# Reshaping an antibody Fv against a MarR family regulator

The target is a MarR family transcriptional regulator from the Terrabacteria group.

Target sequence: MGTRLEDLPACPVETTLTLIGSKWQVLILRDLTVNGTMRFKELQRSIGRISQKVLTSNLRAMEGSGLVHREVFAEVPPRVEYSLTELGQTLAPVLDALRQWGESYRERLRKE

Starting Fv, with the heavy chain (HC) and light chain (LC) each numbered sequentially: VH: EVQLVQSGAEVKKPGESLKISCKGSGYTFTSNPIGWVRQMPGKGLEWMGIIYPRLGKTRYSPSFQGQVTISADKSISTAYLQWSSLKASDTAMYYCARSGEGLIFPPAFAYWGQGTLVTVSS VL: QSVLTQPPSVSGAPGQRVTISCTGSSSKVGPVYYVHWYQQLPGTAPKLLIYGNNKRPSGVPDRFSGSKSGTSASLAITGLQSEDEADYYCQSYISRRSLFVFGGGTKLTVL

The predicted pose of the binder on its target:
């Protein structure tokens, strides 16, 4: 189960966008990177302005692509937690590059 | 500019309670987690726990779970570290520290308070 | 015993290069983790020196550099100066254990 190489775009940038091309996926990645393991409602509150349906679909996509791990604990009611896989953790430098560029862009606008 | 200002030094006896504070300014307090770090005299840095004010969530190091309480009051941009019953072994310097701007890596503590010296002696 | 192991001390003469290692216990760290470095001058709070293995915050001189290969990270200081005499700590977040951890610290002596 998982993504096969022959199903990916030849362009490496496009390959990355296939996995984290939604702003919601980048924000999920950000918040799991910074906060570690989170429950669904904690993640929804942290991201803000995201519906339960959209958060669910993006978490499922990221689990399917091997970036997010979903853990269910047998409690009443069940406790469900989300965290980054080892692969997901390797995206931290990509997030840092996005942040650095974004900060530079914001500074450019302040000077205008 | 980001600043973390901690409450002043404390001299206490074993068995007494204590609550020390860390007030953040120069940023939106709920945007970044605040960690607490102990440094015993002549020893290294030890992570005690971290609070995520936006979430109201706290995580503790296993060594400190059940030994201290970490909390925050968002209305005054302040995090707290609290003991219900101090021991002589709690004598140490205590720092609060904030994660770096935005995110990017599992928290690196980019901003530090000046420290609060707690002395517990009979 | 420590999740992150540092030598207790290192020394160097002014102008020389020194390195400080930070090694993750293979049984306690995953294959992916990021290392941050702090300088603590005597009587002061720690200061972030390097984050994400090798990135320098604004205001940190480029004679400080970090690297990481496998479970071993290294802080290098070139052009050693007397004011570099301090304690240096590595720190990481170990995701599989939900644990923030500091290394034991390394005292740098400038000869």
């Amino acid at each position: 189960m998982g993504t096969r190489l022959e199903d990916l775009p030849a362009c490496p940038v496009e390959t990355t966008l296939t996995l984290i091309g939604s702003k919601w996926q980048v924000l999920i990645l950000r918040d799991l990177t910074v906060n570690g393991t989170m429950r669904f409602k904690e993640l929804q509150r942290s991201i803000g302005r995201i519906s339960q349906k959209v958060l669910t679909s993006n978490l499922r996509a990221m689990e399917g692509s091997g970036l997010v791990h979903r853990e269910v604990f047998a409690e009443v009611p069940p406790r469900v937690e989300y965290s980054l896989t080892e692969l997901g953790q390797t995206l931290a430098p990509v997030l840092d590059a996005l942040r650095q560029w974004g900060e530079s862009y914001r500074e450019r606008l302040r000077k205008e | 500019e980001v600043q973390l200002v901690q409450s002043g030094a404390e001299v206490k006896k074993p068995g007494e309670s204590l609550k020390i504070s860390c007030k953040g300014s120069g940023y939106t307090f709920t945007s970044n987690p605040i960690g607490w770090v102990r440094q015993m005299p002549g020893k290294g840095l030890e992570w005690m726990g971290i609070i995520y004010p936006r979430l109201g969530k706290t995580r503790y190091s296993p060594s400190f779970q059940g030994q201290v309480t970490i909390s925050a009051d968002k209305s005054i941009s302040t995090a707290y570290l609290q003991w219900s019953s101090l021991k002589a072994s709690d004598t140490a310097m205590y720092y609060c520290a904030r994660s770096g701007e935005g995110l990017i890596f599992p928290p690196a503590f980019a901003y530090w308070g000046q420290g609060t010296l707690v002395t517990v002696s009979s | 015993q420590s999740v992150l192991t540092q030598p207790p001390s290192v020394s160097g003469a002014p102008g020389q290069r020194v390195t400080i290692s930070c090694t993750g216990s293979s049984s306690k760290v995953g294959p992916v983790y990021y290392v941050h470095w702090y300088q603590q001058l005597p009587g002061t709070a720690p200061k972030l020196l390097i984050y994400g293995n090798n990135k320098r915050p604004s205001g940190v001189p480029d004679r400080f550099s970090g690297s990481k290969s496998g479970t071993s990270a290294s802080l290098a200081i070139t052009g050693l100066q007397s004011e570099d005499e301090a304690d240096y700590y590595c720190q990481s977040y170990i995701s599989r254990r939900s644990l923030f951890v500091f290394g034991g610290g390394t005292k740098l002596t400038v000869l």

All structures and binding effects described here are computed predictions, not experimental measurements.

## 1. HC Phe105 to Trp

HC Phe105, in CDR-H3, lies against Ala92, Pro93 and Asp96 on a target helix. With Trp in its place, the candidate ranks far lower than the starting design. It cannot be placed reliably on the target, so we can only suspect that the larger ring fits poorly in these surroundings.

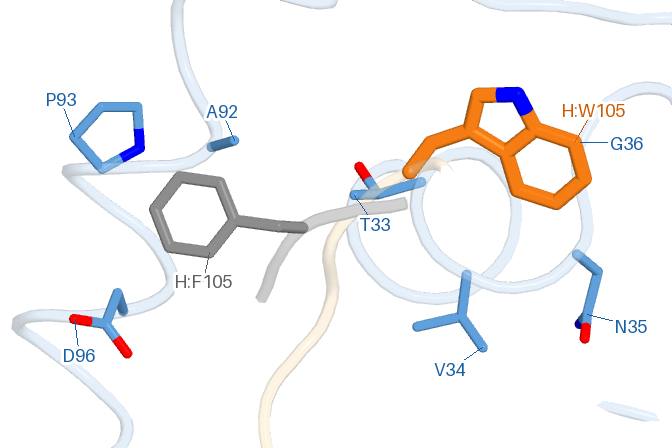
HC Phe105 to Trp, overlaid on the earlier pose near target Ala92, Pro93 and Asp96, with the old side chain gray, the new one orange and the target residues blue. Throughout, dashed lines are the polar contacts of just the one model drawn; the text counts only contacts that most of the models share.

## 2. HC Pro106 to Ser

The next residue, HC Pro106, only grazes target Thr33. Swapping it for Ser is predicted to be very damaging, and no dependable complex emerges. So slight a contact hardly explains the loss; perhaps a small polar residue supports the shape of CDR-H3 poorly.

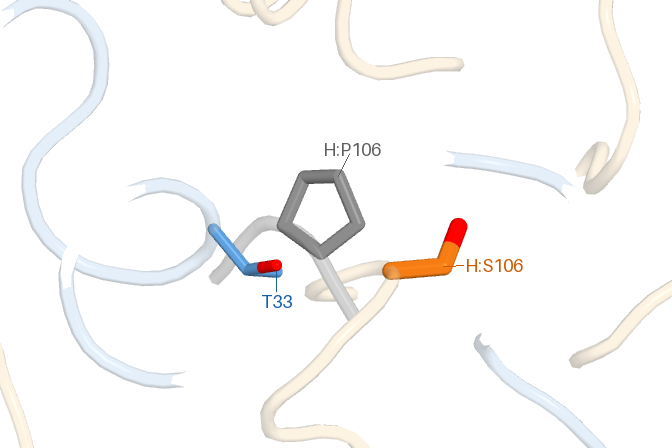
HC Pro106 to Ser beside target Thr33.

## 3. HC Arg54 to Thr, LC Tyr51 to Ala and LC Arg96 to Leu

HC Arg54 in CDR-H2 brushes target Arg45 and Ser46, framework residue LC Tyr51 hydrogen-bonds to target Arg99, and LC Arg96 in CDR-L3 forms a salt bridge with target Glu86. The triple swap ranks far worse than the start. Its binding mode is uncertain, and although lost polar contacts are a plausible cause, no single swap can be blamed.

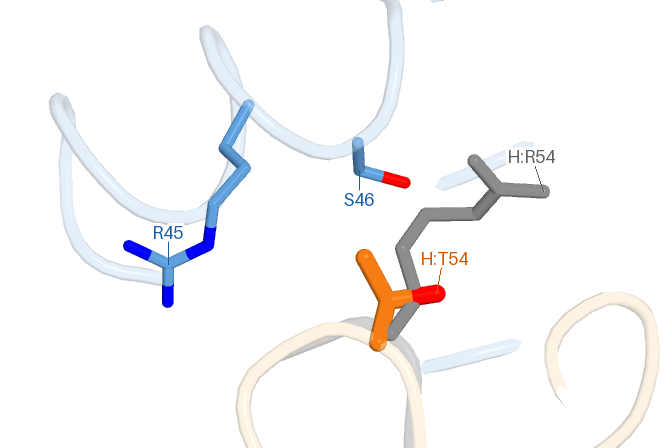
HC Arg54 to Thr, overlaid on the earlier pose near target Arg45 and Ser46.

## 4. HC Arg54 to Gln

Here HC Arg54, with its glancing contact to target Arg45 and Ser46, changes alone. The candidate is predicted to bind much more weakly and has no trustworthy pose. Arginine's charge or reach may matter, but the contacts do not show why.

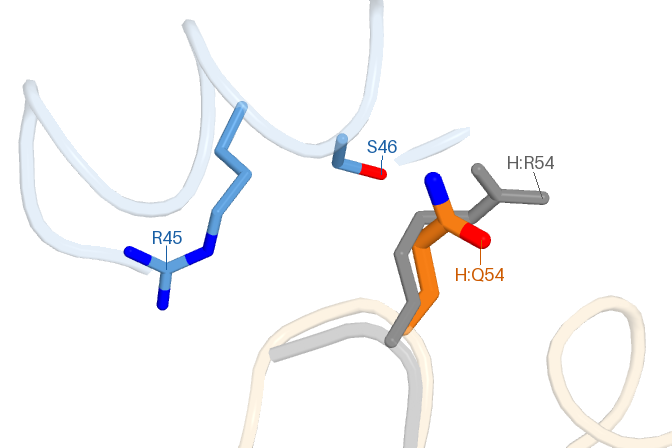
HC Arg54 to Gln, superposed on the earlier pose beside target Arg45 and Ser46.

## 5. HC Phe105 to Leu

This swap trades the aromatic ring resting on target Ala92, Pro93 and Asp96 for a smaller, branched side chain. It ranks far lower, leaving the starting design as the current lead. There is no reliable complex to inspect, but hydrophobicity alone seems insufficient here; a broad, flat face may be needed.

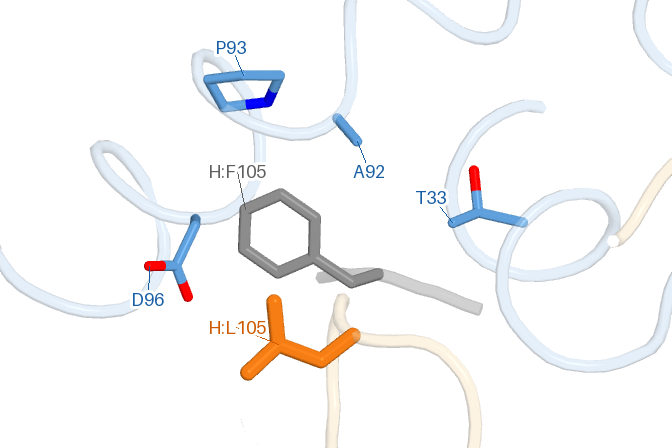
HC Phe105 to Leu with target Thr33, Ala92, Pro93 and Asp96.

## 6. LC Ser95 to Asn

LC Ser95, in CDR-L3, just reaches target Leu84 and Gln89. The Asn candidate is predicted to bind more tightly and becomes the current lead.

LC Asn95 hydrogen-bonds to the backbone of target Leu32 and Thr33 and rests against Gln89. The longer amide probably reaches main-chain groups that serine cannot. Nearby, LC Tyr93 gains hydrogen bonds to the backbone of target Asn35 and Gly36, while HC Tyr52 loses its bond to that of Asn35.

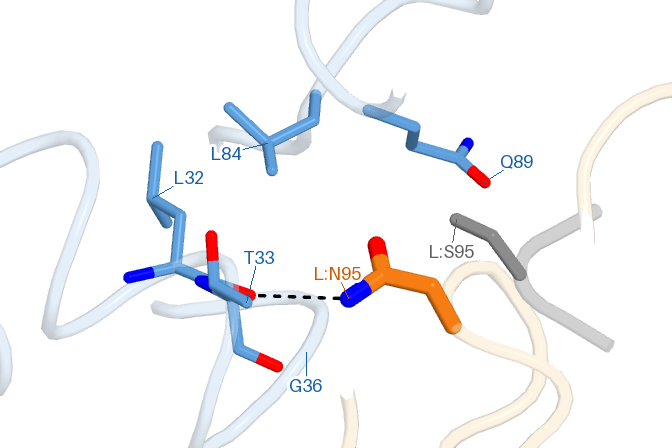
LC Ser95 to Asn among target Leu32, Thr33, Leu84 and Gln89.

## 7. HC Phe105 to Trp

With LC Asn95 in place, HC Phe105 still covers target Ala92, Pro93 and Asp96. Trp in this background ranks far worse than the current lead and yields no convincing pose. The change in CDR-L3 apparently does not help accommodate the indole.

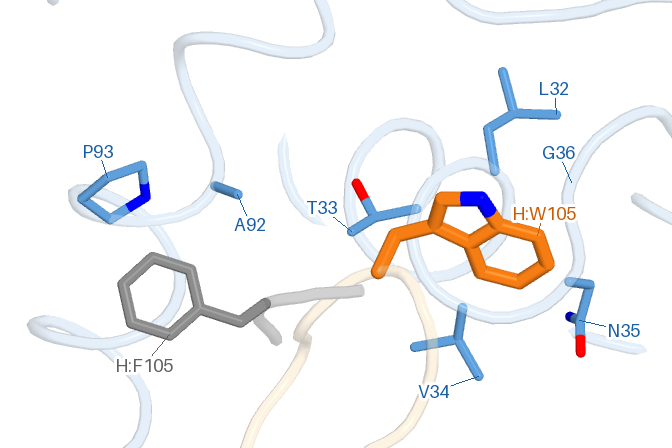
HC Phe105 to Trp, laid onto the earlier pose near target Thr33, Val34, Ala92 and Pro93.

## 8. LC Tyr93 to Phe

LC Tyr93 in CDR-L3 hydrogen-bonds to the backbone of target Asn35 and Gly36, where a helix gives way to a loop. Removing its hydroxyl is predicted to be advantageous, and Phe is carried forward.

The ring now lies against those same residues. LC Ser98 gains a hydrogen bond to the target backbone at Asn35, HC Arg54 gains one at Arg45, and LC Arg96 forms a salt bridge with target Glu71. Losing the hydroxyl may let the ring and its neighbours settle more comfortably.

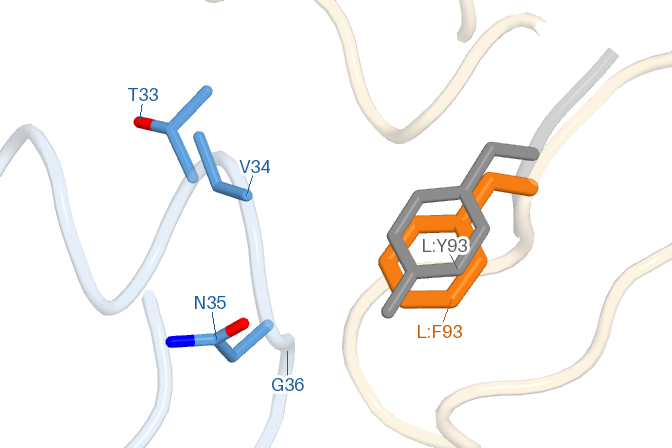
LC Tyr93 to Phe beside target Thr33 through Gly36.

## 9. HC Phe105 to Trp

The current lead now carries LC Asn95 and Phe93, and HC Phe105 remains against target Ala92, Pro93 and Asp96. With Trp, it is predicted to bind far more weakly, and the swap is dropped.

The indole lies instead against target Thr33 and Val34, hydrogen-bonding to the Thr33 backbone. The Fv shifts, and HC Arg54, Arg59 and Gly102 lose hydrogen bonds to the target. Fitting the larger ring seems to cost contacts elsewhere.

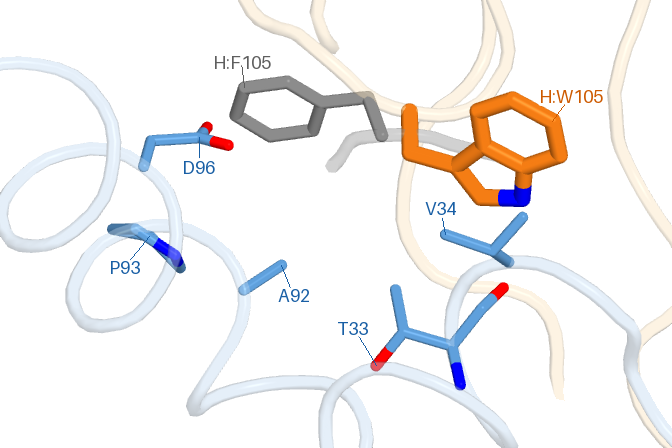
HC Phe105 to Trp with target Thr33, Val34, Ala92, Pro93 and Asp96.

## 10. HC Leu55 to Asn, HC Pro107 to Met and LC Ser98 to Gln

HC Leu55 in CDR-H2 touches target Ser46, HC Pro107 in CDR-H3 sits on target Val34, and LC Ser98 in CDR-L3 bonds to the backbone of target Asn35 and Thr37. The candidate ranks much lower and is set aside.

LC Gln98 keeps those bonds and adds packing, but HC Asn55 has no stable contact and HC Met107 only skims target Thr33. HC Arg54 and Arg59 also lose hydrogen bonds. The heavy-chain losses are a likely cause, though the swaps are not tested separately.

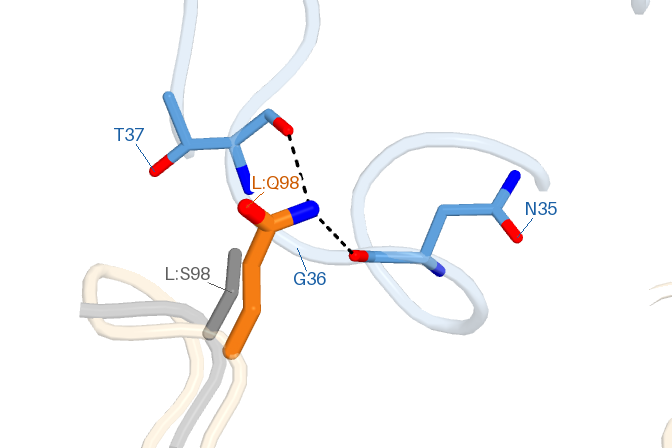
LC Ser98 to Gln beside target Asn35, Gly36 and Thr37.

## 11. HC Phe105 to Trp and LC Tyr33 to Val

HC Phe105 contacts target Ala92, Pro93 and Asp96, whereas LC Tyr33 in CDR-L1 has no persistent target contact. Together, the swaps rank higher, and both enter the current lead.

HC Trp105 lies against target Ala92 and Asp96, LC Val33 meets target Gln89, and LC Asn95 adds contact with target Leu84. HC Arg54 loses its bonds to the target backbone. This differs from candidate 9 only by LC Val33, so valine makes the difference when Trp is present, perhaps by letting the loops seat differently. Whether Trp itself outperforms Phe here remains open.

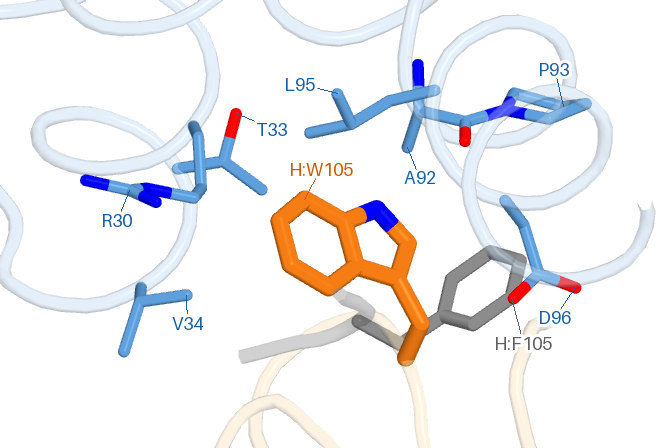
HC Phe105 to Trp among target Thr33, Val34, Ala92, Leu95 and Asp96.

## 12. HC Lys57 to His and LC Phe93 to Trp

HC Lys57 in CDR-H2 forms a salt bridge with target Glu42, and LC Phe93 covers target Asn35 and Gly36. The pair is predicted to be severely damaging and is not kept.

HC His57 makes no lasting contact. LC Trp93 retains the packing and bonds to the target Thr33 backbone, but HC Arg59, HC Pro107 and LC Tyr34 each lose an interaction. The missing charge, the bulkier ring or both could be responsible.

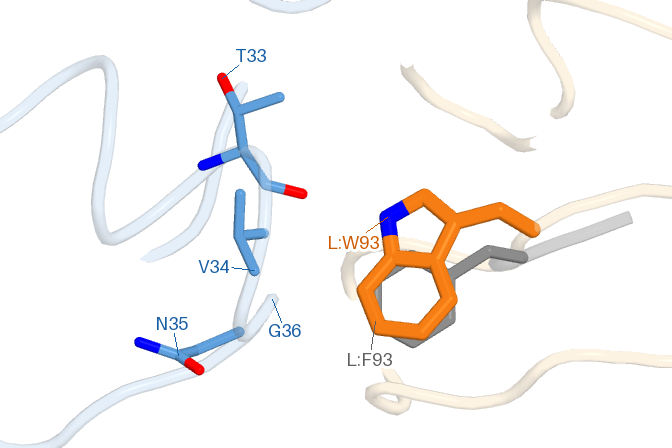
LC Phe93 to Trp beside target Thr33 through Gly36.

## 13. LC Pro57 to Leu

LC Pro57 lies in CDR-L2, clear of the target. Leu is predicted to be tolerated, ranking about the same, and the current lead keeps Pro. Leu also stays out of contact, which probably explains the indifference. New contacts from HC Arg54 and Leu55 bring no evident benefit.

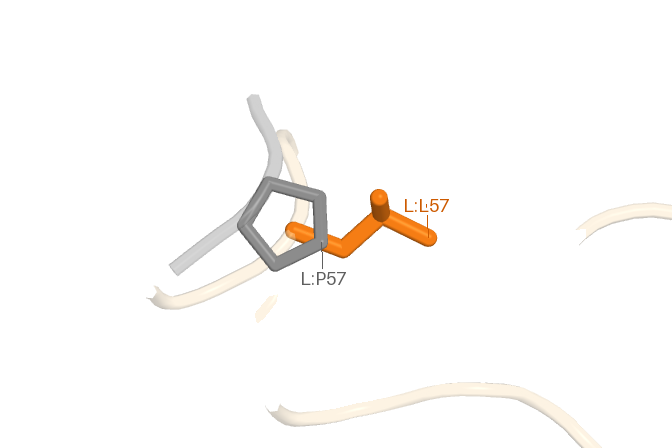
LC Pro57 to Leu, with no target residue close enough to draw.

## 14. HC Gly102 to Glu, HC Trp105 to Phe and LC Asn95 to Ser

In CDR-H3, the HC Gly102 backbone bonds to target Arg99, and HC Trp105 meets target Ala92 and Asp96. LC Asn95 bonds to the target backbone at Leu32, Thr37 and Leu84. The candidate ranks lower, so the current lead stands.

HC Glu102 preserves the Arg99 bond, and HC Phe105 resumes its earlier packing. LC Ser95 bonds to target Thr37 and Gln89 but no longer to Leu32 or Leu84. That loss fits the advantage of Asn in candidate 6, although the other swaps may contribute.

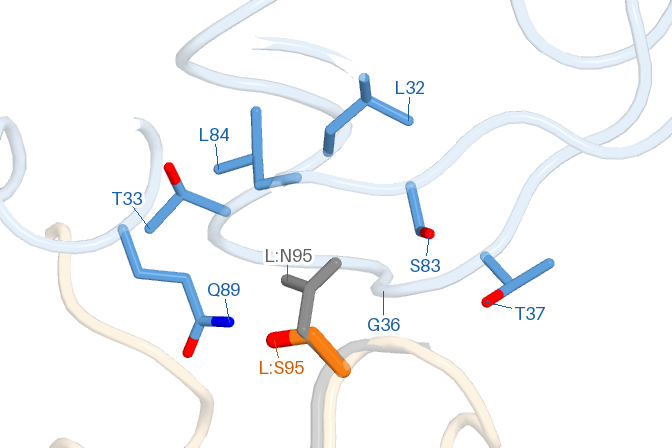
LC Asn95 to Ser among target Leu32, Thr37, Leu84 and Gln89.

## 15. HC Gly102 to Ser and LC Pro31 to Ala

HC Gly102 offers its backbone to target Arg99, while LC Pro31 in CDR-L1 leans on target Glu86. The candidate is predicted to bind much more weakly and is discarded. Its placement is unreliable, so contacts offer no explanation. Glycine and proline both influence backbone geometry, and either swap might disturb a loop.

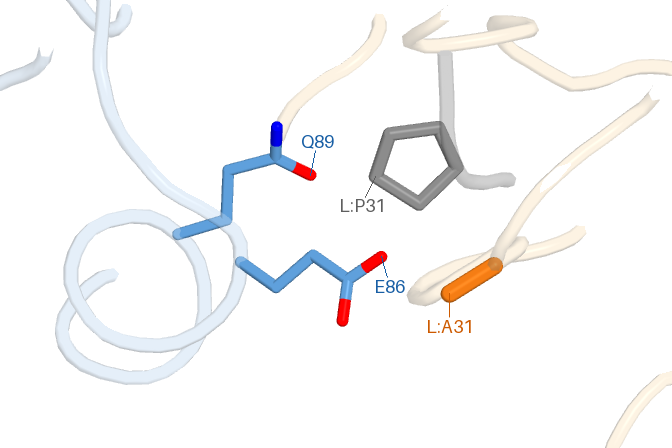
LC Pro31 to Ala near target Glu86 and Gln89.

## 16. LC Phe93 to Val

LC Phe93 spreads its ring over target Asn35 and Gly36. Val ranks far worse, and Phe stays.

The short side chain loses steady contact and the Fv shifts. Despite some new interactions, HC Trp105 leaves target Ala92, HC Pro107 leaves target Val34, and LC Asn95 loses its bond to target Leu32. The phenyl ring probably helps position the whole interface.

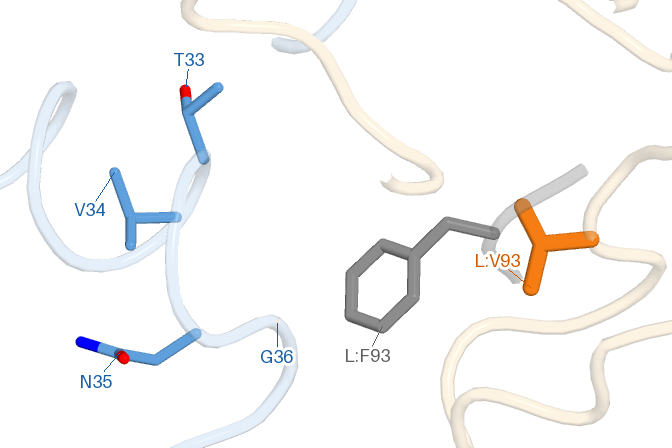
LC Phe93 to Val beside target Thr33 through Gly36.

## 17. HC Asn32 to Val, HC Pro106 to Tyr and HC Pro107 to Leu

HC Asn32 in CDR-H1 makes no consistent target contact, while HC Pro106 and Pro107 rest on target Thr33 and Val34, respectively. The combination is predicted to bind more tightly and becomes the current lead.

HC Val32 remains out of contact, HC Tyr106 reaches target Ala92, and HC Leu107 stays on target Val34, which HC Tyr52 now also engages. HC Lys57 exchanges its salt bridge with target Glu42 for a hydrogen bond to Asn35. Fuller packing around target Val34 and Ala92 may explain the gain, but no individual swap can take the credit.

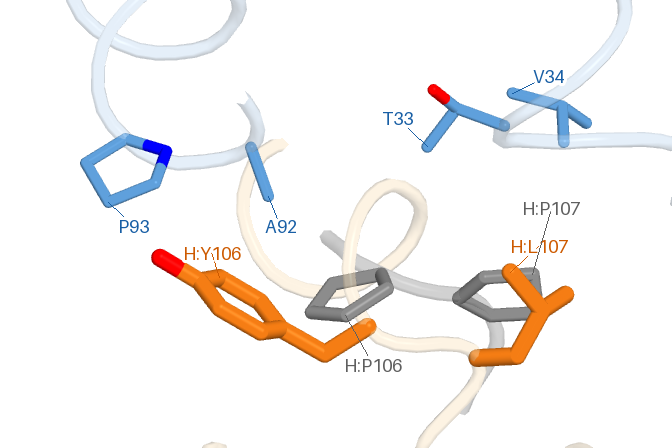
HC Pro107 to Leu and HC Pro106 to Tyr with target Thr33, Val34, Ala92 and Pro93.

## The final design and what the target favors

Candidate 17 is the best overall, ranking far higher than the start with a confidently predicted interface. It carries HC Val32, Trp105, Tyr106 and Leu107, together with LC Val33, Phe93 and Asn95.

Final sequence: VH: EVQLVQSGAEVKKPGESLKISCKGSGYTFTSVPIGWVRQMPGKGLEWMGIIYPRLGKTRYSPSFQGQVTISADKSISTAYLQWSSLKASDTAMYYCARSGEGLIWYLAFAYWGQGTLVTVSS VL: QSVLTQPPSVSGAPGQRVTISCTGSSSKVGPVVYVHWYQQLPGTAPKLLIYGNNKRPSGVPDRFSGSKSGTSASLAITGLQSEDEADYYCQSFINRRSLFVFGGGTKLTVL

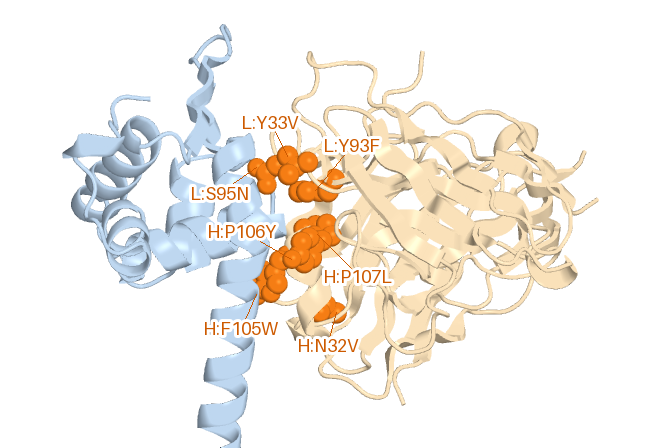
The final complex, with the target pale blue, the binder pale orange and the side chains that differ from the start as orange spheres.

The predictions favor aromatic and aliphatic CDR-H3 residues over the helical surface around target Val34 and Ala92. In the final model, HC Ile104 and Leu107 cover target Val34, and HC Tyr106 meets target Ala92. HC Trp105 spans from target Arg30, Thr33 and Val34 to Ala92, Leu95 and Arg99, hydrogen-bonding to Asp96. That binder position appears to need an aromatic ring, with Trp succeeding only alongside LC Val33.

In CDR-L3, the favored features are a phenyl ring at LC position 93 over target Asn35 and Gly36, and an Asn amide at LC position 95 reaching the target backbone. Around them, LC Ser98, LC Tyr34 and HC Arg59 also bond to target main chain, while LC Arg96 and Arg97 pair with target Glu71.

The predictions argue against Leu at HC position 105, Ser at HC position 106, Val at LC position 93 and Gln in place of HC Arg54. They also disfavor gaining a local contact at the expense of the surrounding interface, so each side chain is best judged together with its neighbours.